# Mutating a minibinder against Omp10

The target is the outer membrane lipoprotein Omp10 from Mesorhizobium.

Target sequence: MTIARKLLSAAAAASLLAAAACTTTGPSEPPAAAAPKGVEGNWIDGTGQAVSTFSSGKYTTVAAQTGEKFAEGTYTMTGATSLEITGTSLIRQTPIHTNCLLVSINQLNCTDAAGKNFVFTRRS

Starting binder: MSKKEQKELKRQVKRARKKLKKLGPKSKKIREAIMITKELLVVLKQPEINDFQEDIIIYLVRRLVKIMASN

This is the structural model for those sequences.
């Protein structure tokens, strides 16, 4: 059957035009420096060791250097500047229940289930 | 963790860091172990260790033990 060889030859000829030249890069990018909306975004702890992300009701924390996941769960706004995190520590395999207050656009003040306080600072 | 446990772990990490630095940056593993002890000390110097920071400590200790388990 020689038809299979013709198909292989046609595939080779068509592959070279997939190189999308990047002549329309970067300069046409819209100015997208919109301010973060409330709590959504990436936040870092005071030690710089972990990045926490709030997005669309989802909460995650990963190691800043390796990306290993420390925690995951959800968050719910409990007021205009307050939220509640519910999830699981993947390191200890224990529940997380944390309440935070957005005290400025770049700072979350949080209290863990044992009443201990900590701070997140916005990274982006 | 308790303040007693925090002080004891900090002392152990300082001792391990001193021993590792005496070996020198001979290998990638030793250099990484030295960096992890520095990161551990940053967390252990916090006035309180909450659940969030305890996870960071456990993670860093696990990494340190894994590196040191190789001869």
């Amino acid at each position: 059957m020689t038809i299979a060889r013709k198909l292989l030859s046609a595939a080779a000829a068509a592959s070279l035009l997939a190189a999308a030249a990047c002549t329309t890069t970067g300069p046409s990018e819209p100015p997208a420096a919109a301010a973060p909306k409330g709590v959504e975004g990436n936040w870092i702890d005071g030690t710089g060791q972990a990045v926490s992300t709030f997005s669309s009701g989802k909460y995650t924390t990963v190691a800043a250097q390796t990306g290993e996941k420390f925690a995951e769960g959800t968050y719910t706004m409990t007021g205009a500047t307050s939220l509640e995190i519910t999830g699981t520590s993947l390191i200890r395999q224990t529940p997380i229940h944390t309440n935070c207050l957005l005290v400025s656009i770049n700072q979350l003040n949080c209290t863990d289930a044992a009443g201990k306080n900590f701070v997140f600072t916005r990274r982006s | 963790m308790s303040k007693k446990e925090q002080k004891e772990l900090k002392r152990q990490v300082k001792r391990a860091r001193k021993k590792l630095k005496k070996l020198g940056p001979k290998s990638k593993k030793i250099r990484e172990a030295i960096m992890i002890t520095k990161e551990l000390l940053v967390v252990l110097k916090q006035p309180e260790i909450n659940d969030f920071q305890e996870d960071i400590i456990i993670y860093l200790v696990r990494r340190l033990v894994k590196i040191m388990a190789s001869n």

Every structure and outcome here is a computer prediction, and no binding has been measured.

## I49V/R62P

How does I49V/R62P compare with the starting design? It underperforms badly in silico and is dropped. Originally, the binder's loop residue Ile49 grazes target Lys116, while Arg62 in helix 3 hydrogen-bonds to the backbone of target Ile91. The mutant cannot be placed reliably on the target. Proline plausibly disrupts the helix, although neither mutation is tested alone.

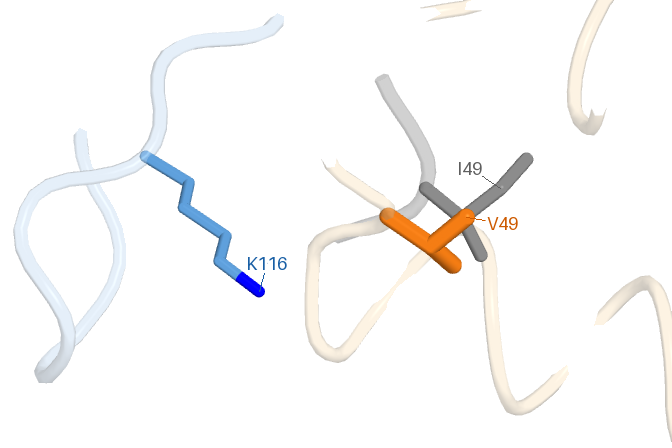
I49V beside target Lys116, with the old side chain gray, the new one orange and target residues blue. Each close-up shows one of several predicted models, with close polar atoms joined by dashes; the text goes by what most predictions agree on, which may be fewer bonds.

## I58Q

What does I58Q do in helix 3? Predicted affinity is about the same, so the start remains the running best. Binder Ile58 rests against target Ile91 and Arg92, whereas glutamine keeps only Arg92. This position's hydrophobic contact with Ile91 therefore seems dispensable.

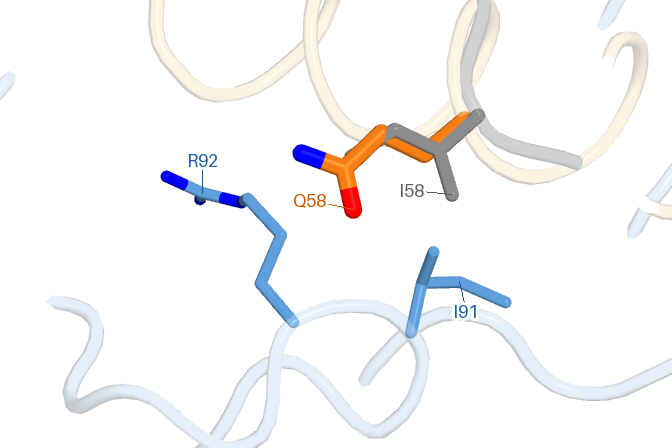
I58Q with target Ile91 and Arg92.

## D51Q/L60W

How does the helix 3 pair D51Q/L60W fare? It performs on a par in silico and is not kept. Binder Gln51 retains backbone hydrogen bonds to target Arg92 and Asp112 and bonds to the backbone of Pro95. Being neutral, it loses both the Arg92 salt bridge and the repulsion from Asp112.

Binder Leu60 only brushes target Gln49, while Trp60 hydrogen-bonds to it and leans on Gln65 in a shifted pose. The gains and losses may cancel.

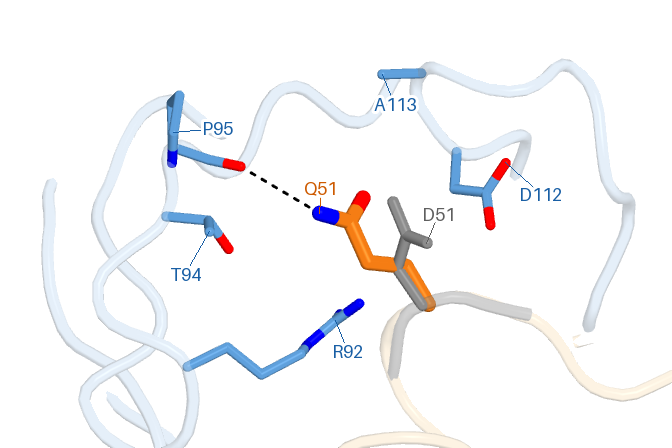
D51Q near target Arg92, Pro95 and Asp112, with the old binder overlaid on the new pose.

## F52Y/D55H

What follows from F52Y/D55H in helix 3? The result is a large predicted loss, and the start stays in place. Binder Phe52 had nestled among target Asp45, Ala50, Thr61, Phe118 and Phe120, while binder Asp55 hydrogen-bonded to Ser89 and paired with the positive Arg92. No dependable pose emerges for the mutant. Burying a hydroxyl, removing the negative charge or both could be responsible.

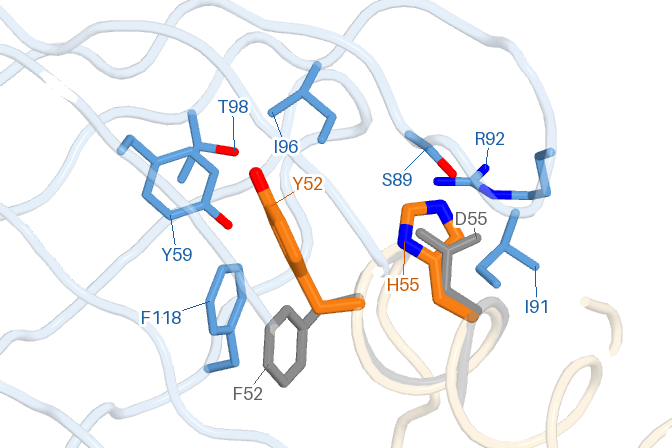
F52Y/D55H overlaid on the earlier pose, near target Ser89, Ile91, Arg92 and Phe118.

## F52L

What about F52L alone? Predicted affinity increases, and this mutant becomes the running best. Binder Leu52 keeps target Asp45, Ala50 and Phe120 but gives up Thr61 and Phe118. Binder Asn50 also leaves target Lys116, and binder Arg62 loses its hydrogen bond. Lost contacts do not explain a gain, but a smaller, aliphatic side chain may fit this largely hydrophobic patch more comfortably.

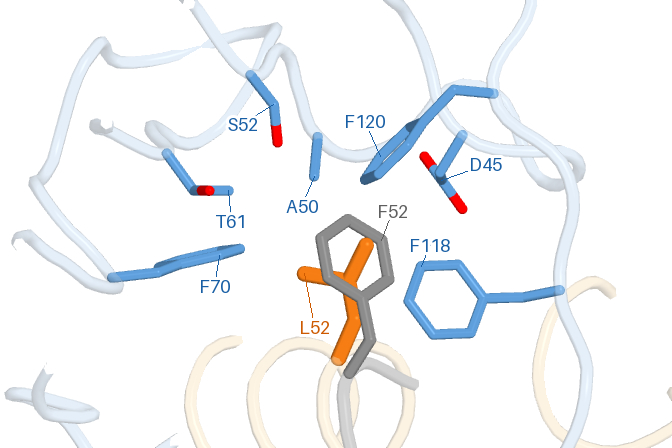
F52L among target Asp45, Ala50, Thr61, Phe118 and Phe120.

## N50W

How does N50W, in the loop before helix 3, affect the design? It is predicted to diminish binding, so Asn50 stays. Both side chains lie against target Phe118, but with tryptophan the binder moves and its Asp51 stops resting on target Arg92. The bulky ring may displace its neighbors without finding a new partner.

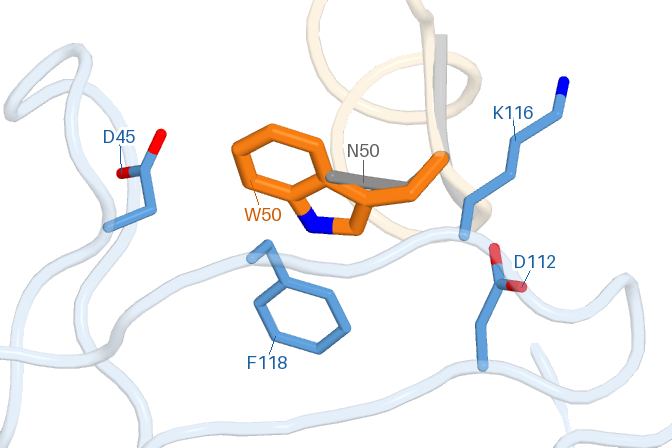
N50W near target Lys116 and Phe118, with the old binder overlaid on the new pose.

## D55F

What happens with D55F? Predicted affinity is far lower, and the mutation is discarded. Binder Phe55 touches target Phe70, Ser89, Arg92 and Ile96, but cannot reproduce aspartate's hydrogen bond to Ser89 or salt bridge to Arg92. Binder Asp51 also loses its backbone bond to Arg92. Added hydrophobic surface apparently cannot replace this polar network.

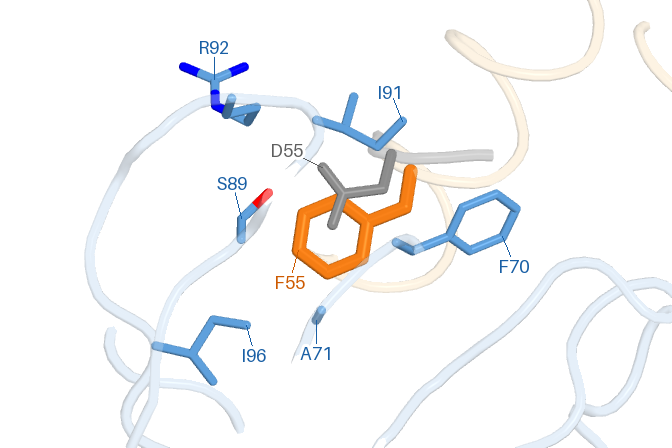
D55F among target Phe70, Ser89, Arg92 and Ile96.

## E48R/R63M

Where does E48R/R63M stand against the running best? It underperforms in silico and is set aside. In the binder's loop, Arg48 presses against target Lys116, which Glu48 only skimmed. In helix 3, Met63 loses arginine's faint contacts with target Gln65 and Thr66. The pose changes, and binder Leu52 trades target Ala50 for Phe118. Bringing two positive side chains together may be costly, but either mutation could be at fault.

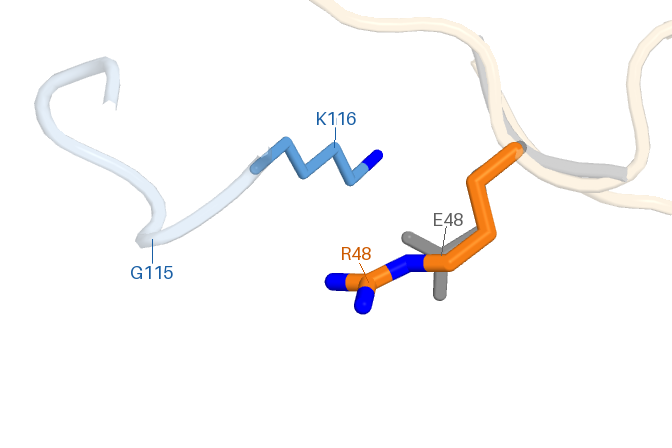
E48R near target Gly115 and Lys116, with the old binder overlaid on the new pose.

## R17H/E39N

What is the effect of R17H/E39N? The pair is predicted to boost binding, and both mutations join F52L. Binder position 17, in helix 1, makes no lasting target contact with either side chain. In helix 2, Asn39 stays against target Gln49 but lacks glutamate's hydrogen bond to Gln65, and the binder resettles. These contacts neither explain the gain nor show which mutation produces it.

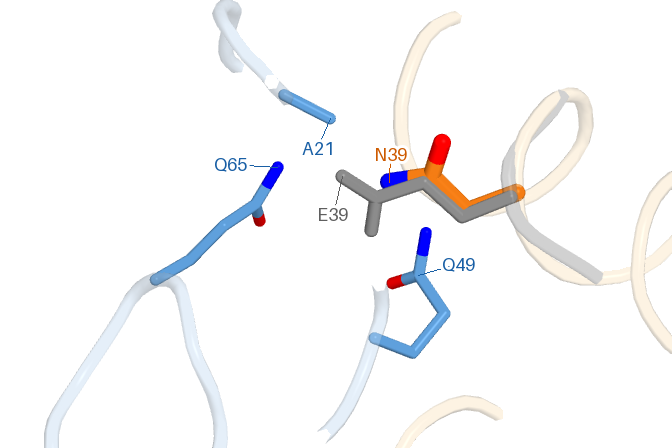
E39N near target Gln49 and Gln65, with the old binder overlaid on the new pose.

## D51E/Q53N

How does D51E/Q53N perform in helix 3? It outperforms the running best in silico and replaces it. Binder Glu51 keeps the salt bridge to target Arg92 and the backbone bond to Asp112, but loses the backbone bond to Arg92. The shorter Asn53 draws back from target Thr47. Meanwhile, Arg92 settles against binder Asp55 and loses a salt bridge to binder Glu54. Glutamate's reach may accommodate the arginine better, though the two mutations are not separated.

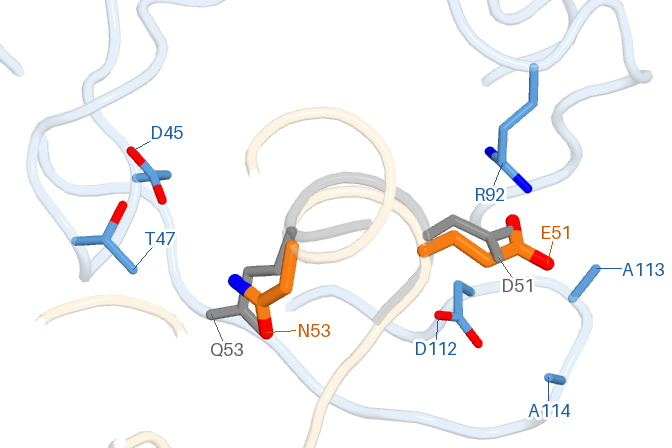
D51E/Q53N with target Asp45, Thr47, Arg92 and Asp112.

## L60Y

What does L60Y bring to helix 3? Predicted affinity hardly moves, and Leu60 is retained. As the pose adjusts, tyrosine lies against target Gln49 and hydrogen-bonds to it, where leucine made only glancing contact. An extra bond here seems to add little, perhaps because it merely replaces one to water.

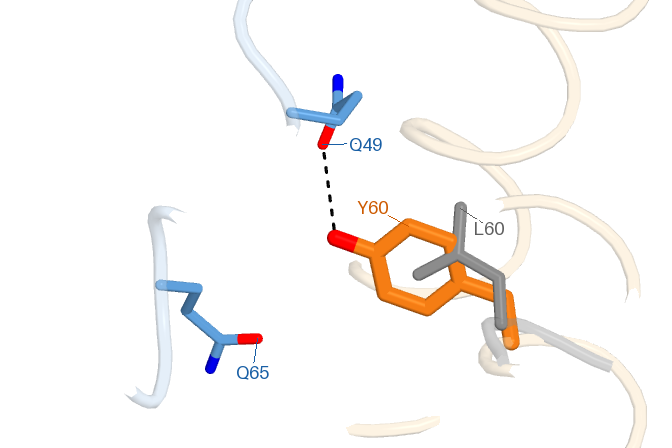
L60Y with target Gln49 and Gln65.

## I56L

How does I56L compare? It is level in silico, so Ile56 stays. This helix 3 isoleucine touches target Gln49, Ala50 and Phe70. Leucine loses Ala50, while the altered pose gives binder Asn39 a backbone hydrogen bond to Gln49. Either hydrophobic shape appears to serve.

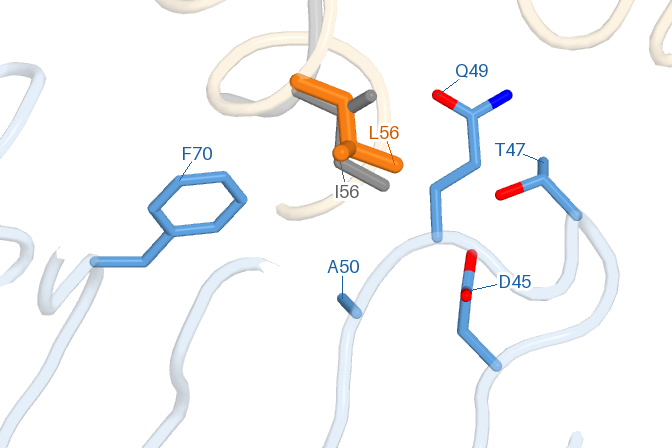
I56L among target Gln49, Ala50 and Phe70.

## N39D/L52I

What comes of N39D/L52I? There is no clear predicted gain or loss, and neither mutation is kept. Binder Asp39 adds a backbone hydrogen bond to target Gln49. Binder Ile52 keeps target Asp45 and Phe120 and swaps Ala50 for Phe118 as the pose moves. This fits a patch that accepts medium-sized aliphatic side chains.

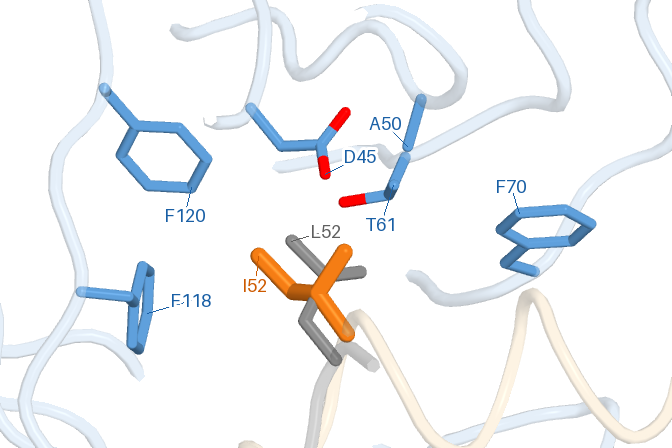
L52I among target Asp45, Ala50, Phe118 and Phe120.

## E51Y/D55F

How does the design respond to E51Y/D55F? Predicted affinity decreases, so both acids stay. Binder Tyr51 hydrogen-bonds to the target's Tyr59 and touches its Ile96 and Phe118, while binder Phe55 reaches target Phe70 and Ile96. However, both positions lose their salt bridges to Arg92, the Ser89 hydrogen bond disappears, and binder Leu52 slides off target Asp45 and Ala50. Binder Glu54 regains its bridge to Arg92, but this and the rings apparently fail to compensate.

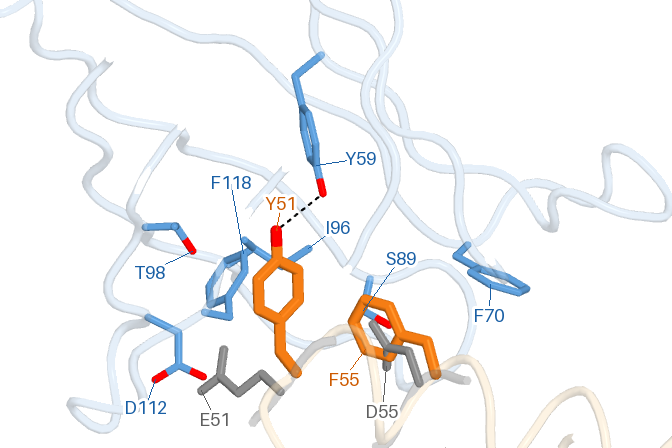
E51Y/D55F with target Tyr59, Phe70, Ser89, Ile96 and Phe118.

## N39L

What does N39L do in helix 2? It leaves predicted binding essentially unchanged and is not adopted. Binder Leu39 still meets target Gln49 and gains a backbone hydrogen bond to it in a shifted pose. That contact seems not to require a polar side chain.

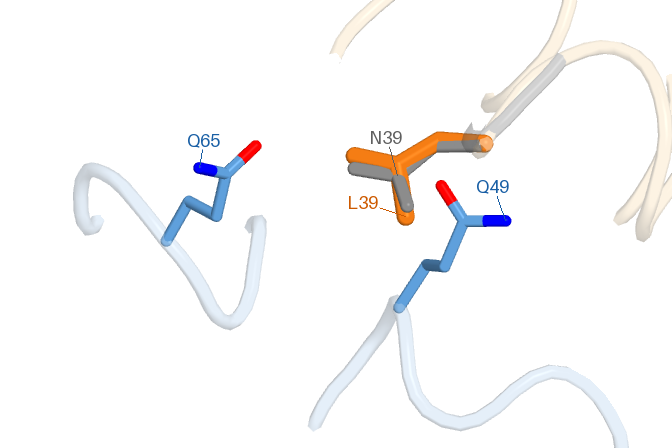
N39L with target Gln49 and Gln65.

## I30L/Q46E

How does I30L/Q46E fare? It roughly matches the running best in silico and is not carried forward. Binder position 30, in helix 2, has no persistent target contact before or after. Loop position 46 rests on target Thr47 as either glutamine or glutamate, despite some movement of the binder, suggesting that a charge is tolerated there.

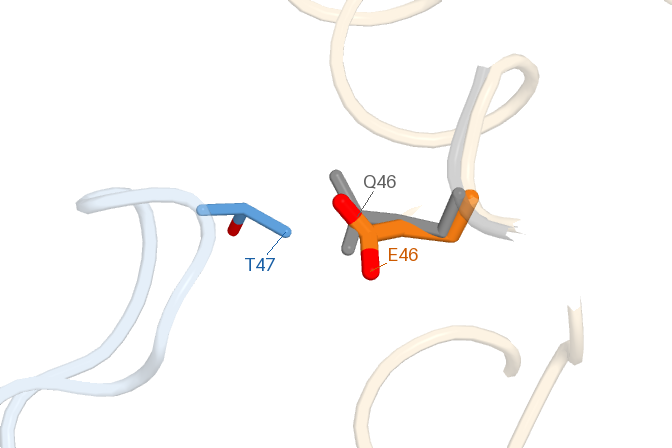
Q46E beside target Thr47.

## The final design and what the target favors

The overall best carries R17H/E39N/D51E/F52L/Q53N. It far outperforms the start in silico, and its interface is predicted with confidence.

Final binder: MSKKEQKELKRQVKRAHKKLKKLGPKSKKIREAIMITKNLLVVLKQPEINELNEDIIIYLVRRLVKIMASN

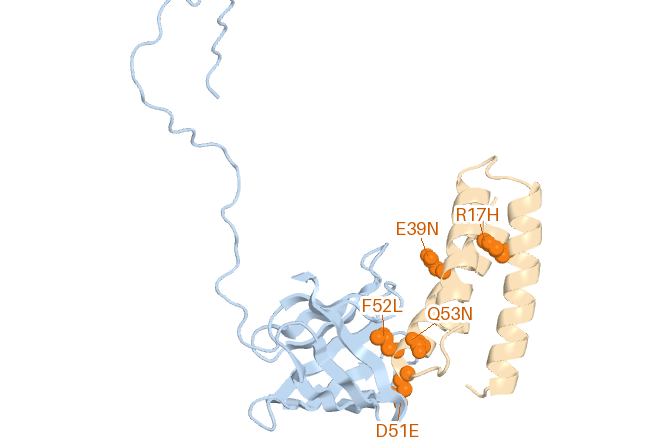
The final complex, with the target pale blue, the binder pale orange and side chains that differ from the start as orange spheres.

Binder helix 3 carries most of the modelled interface. The predictions favor Asp55 facing target Ser89 and Arg92, and a medium-sized aliphatic residue such as Leu52 against target Asp45, Ala50 and Phe120. Binder Glu51, favored together with Asn53, also pairs with Arg92, although the Gln51 mutant suggests its charge is less critical.

Further along the helix, position 56 accepts isoleucine or leucine against target Phe70. Binder Tyr59, never varied, covers target Ala63, Glu68 and Phe70 and hydrogen-bonds to Thr66. Binder Val42 and Val43, also untested, rest on target Thr47. Asn39 is favored in combination with His17, though positions 39, 46, 58 and 60 all tolerate alternatives.

The predictions argue against phenylalanine at binder position 55 and tryptophan at 50, and paired mutations cast doubt on proline within helix 3 and on arginine beside target Lys116. Overall, they favor an acidic partner for target Arg92 and a compact hydrophobic fit nearby over larger rings that simply touch more of the target.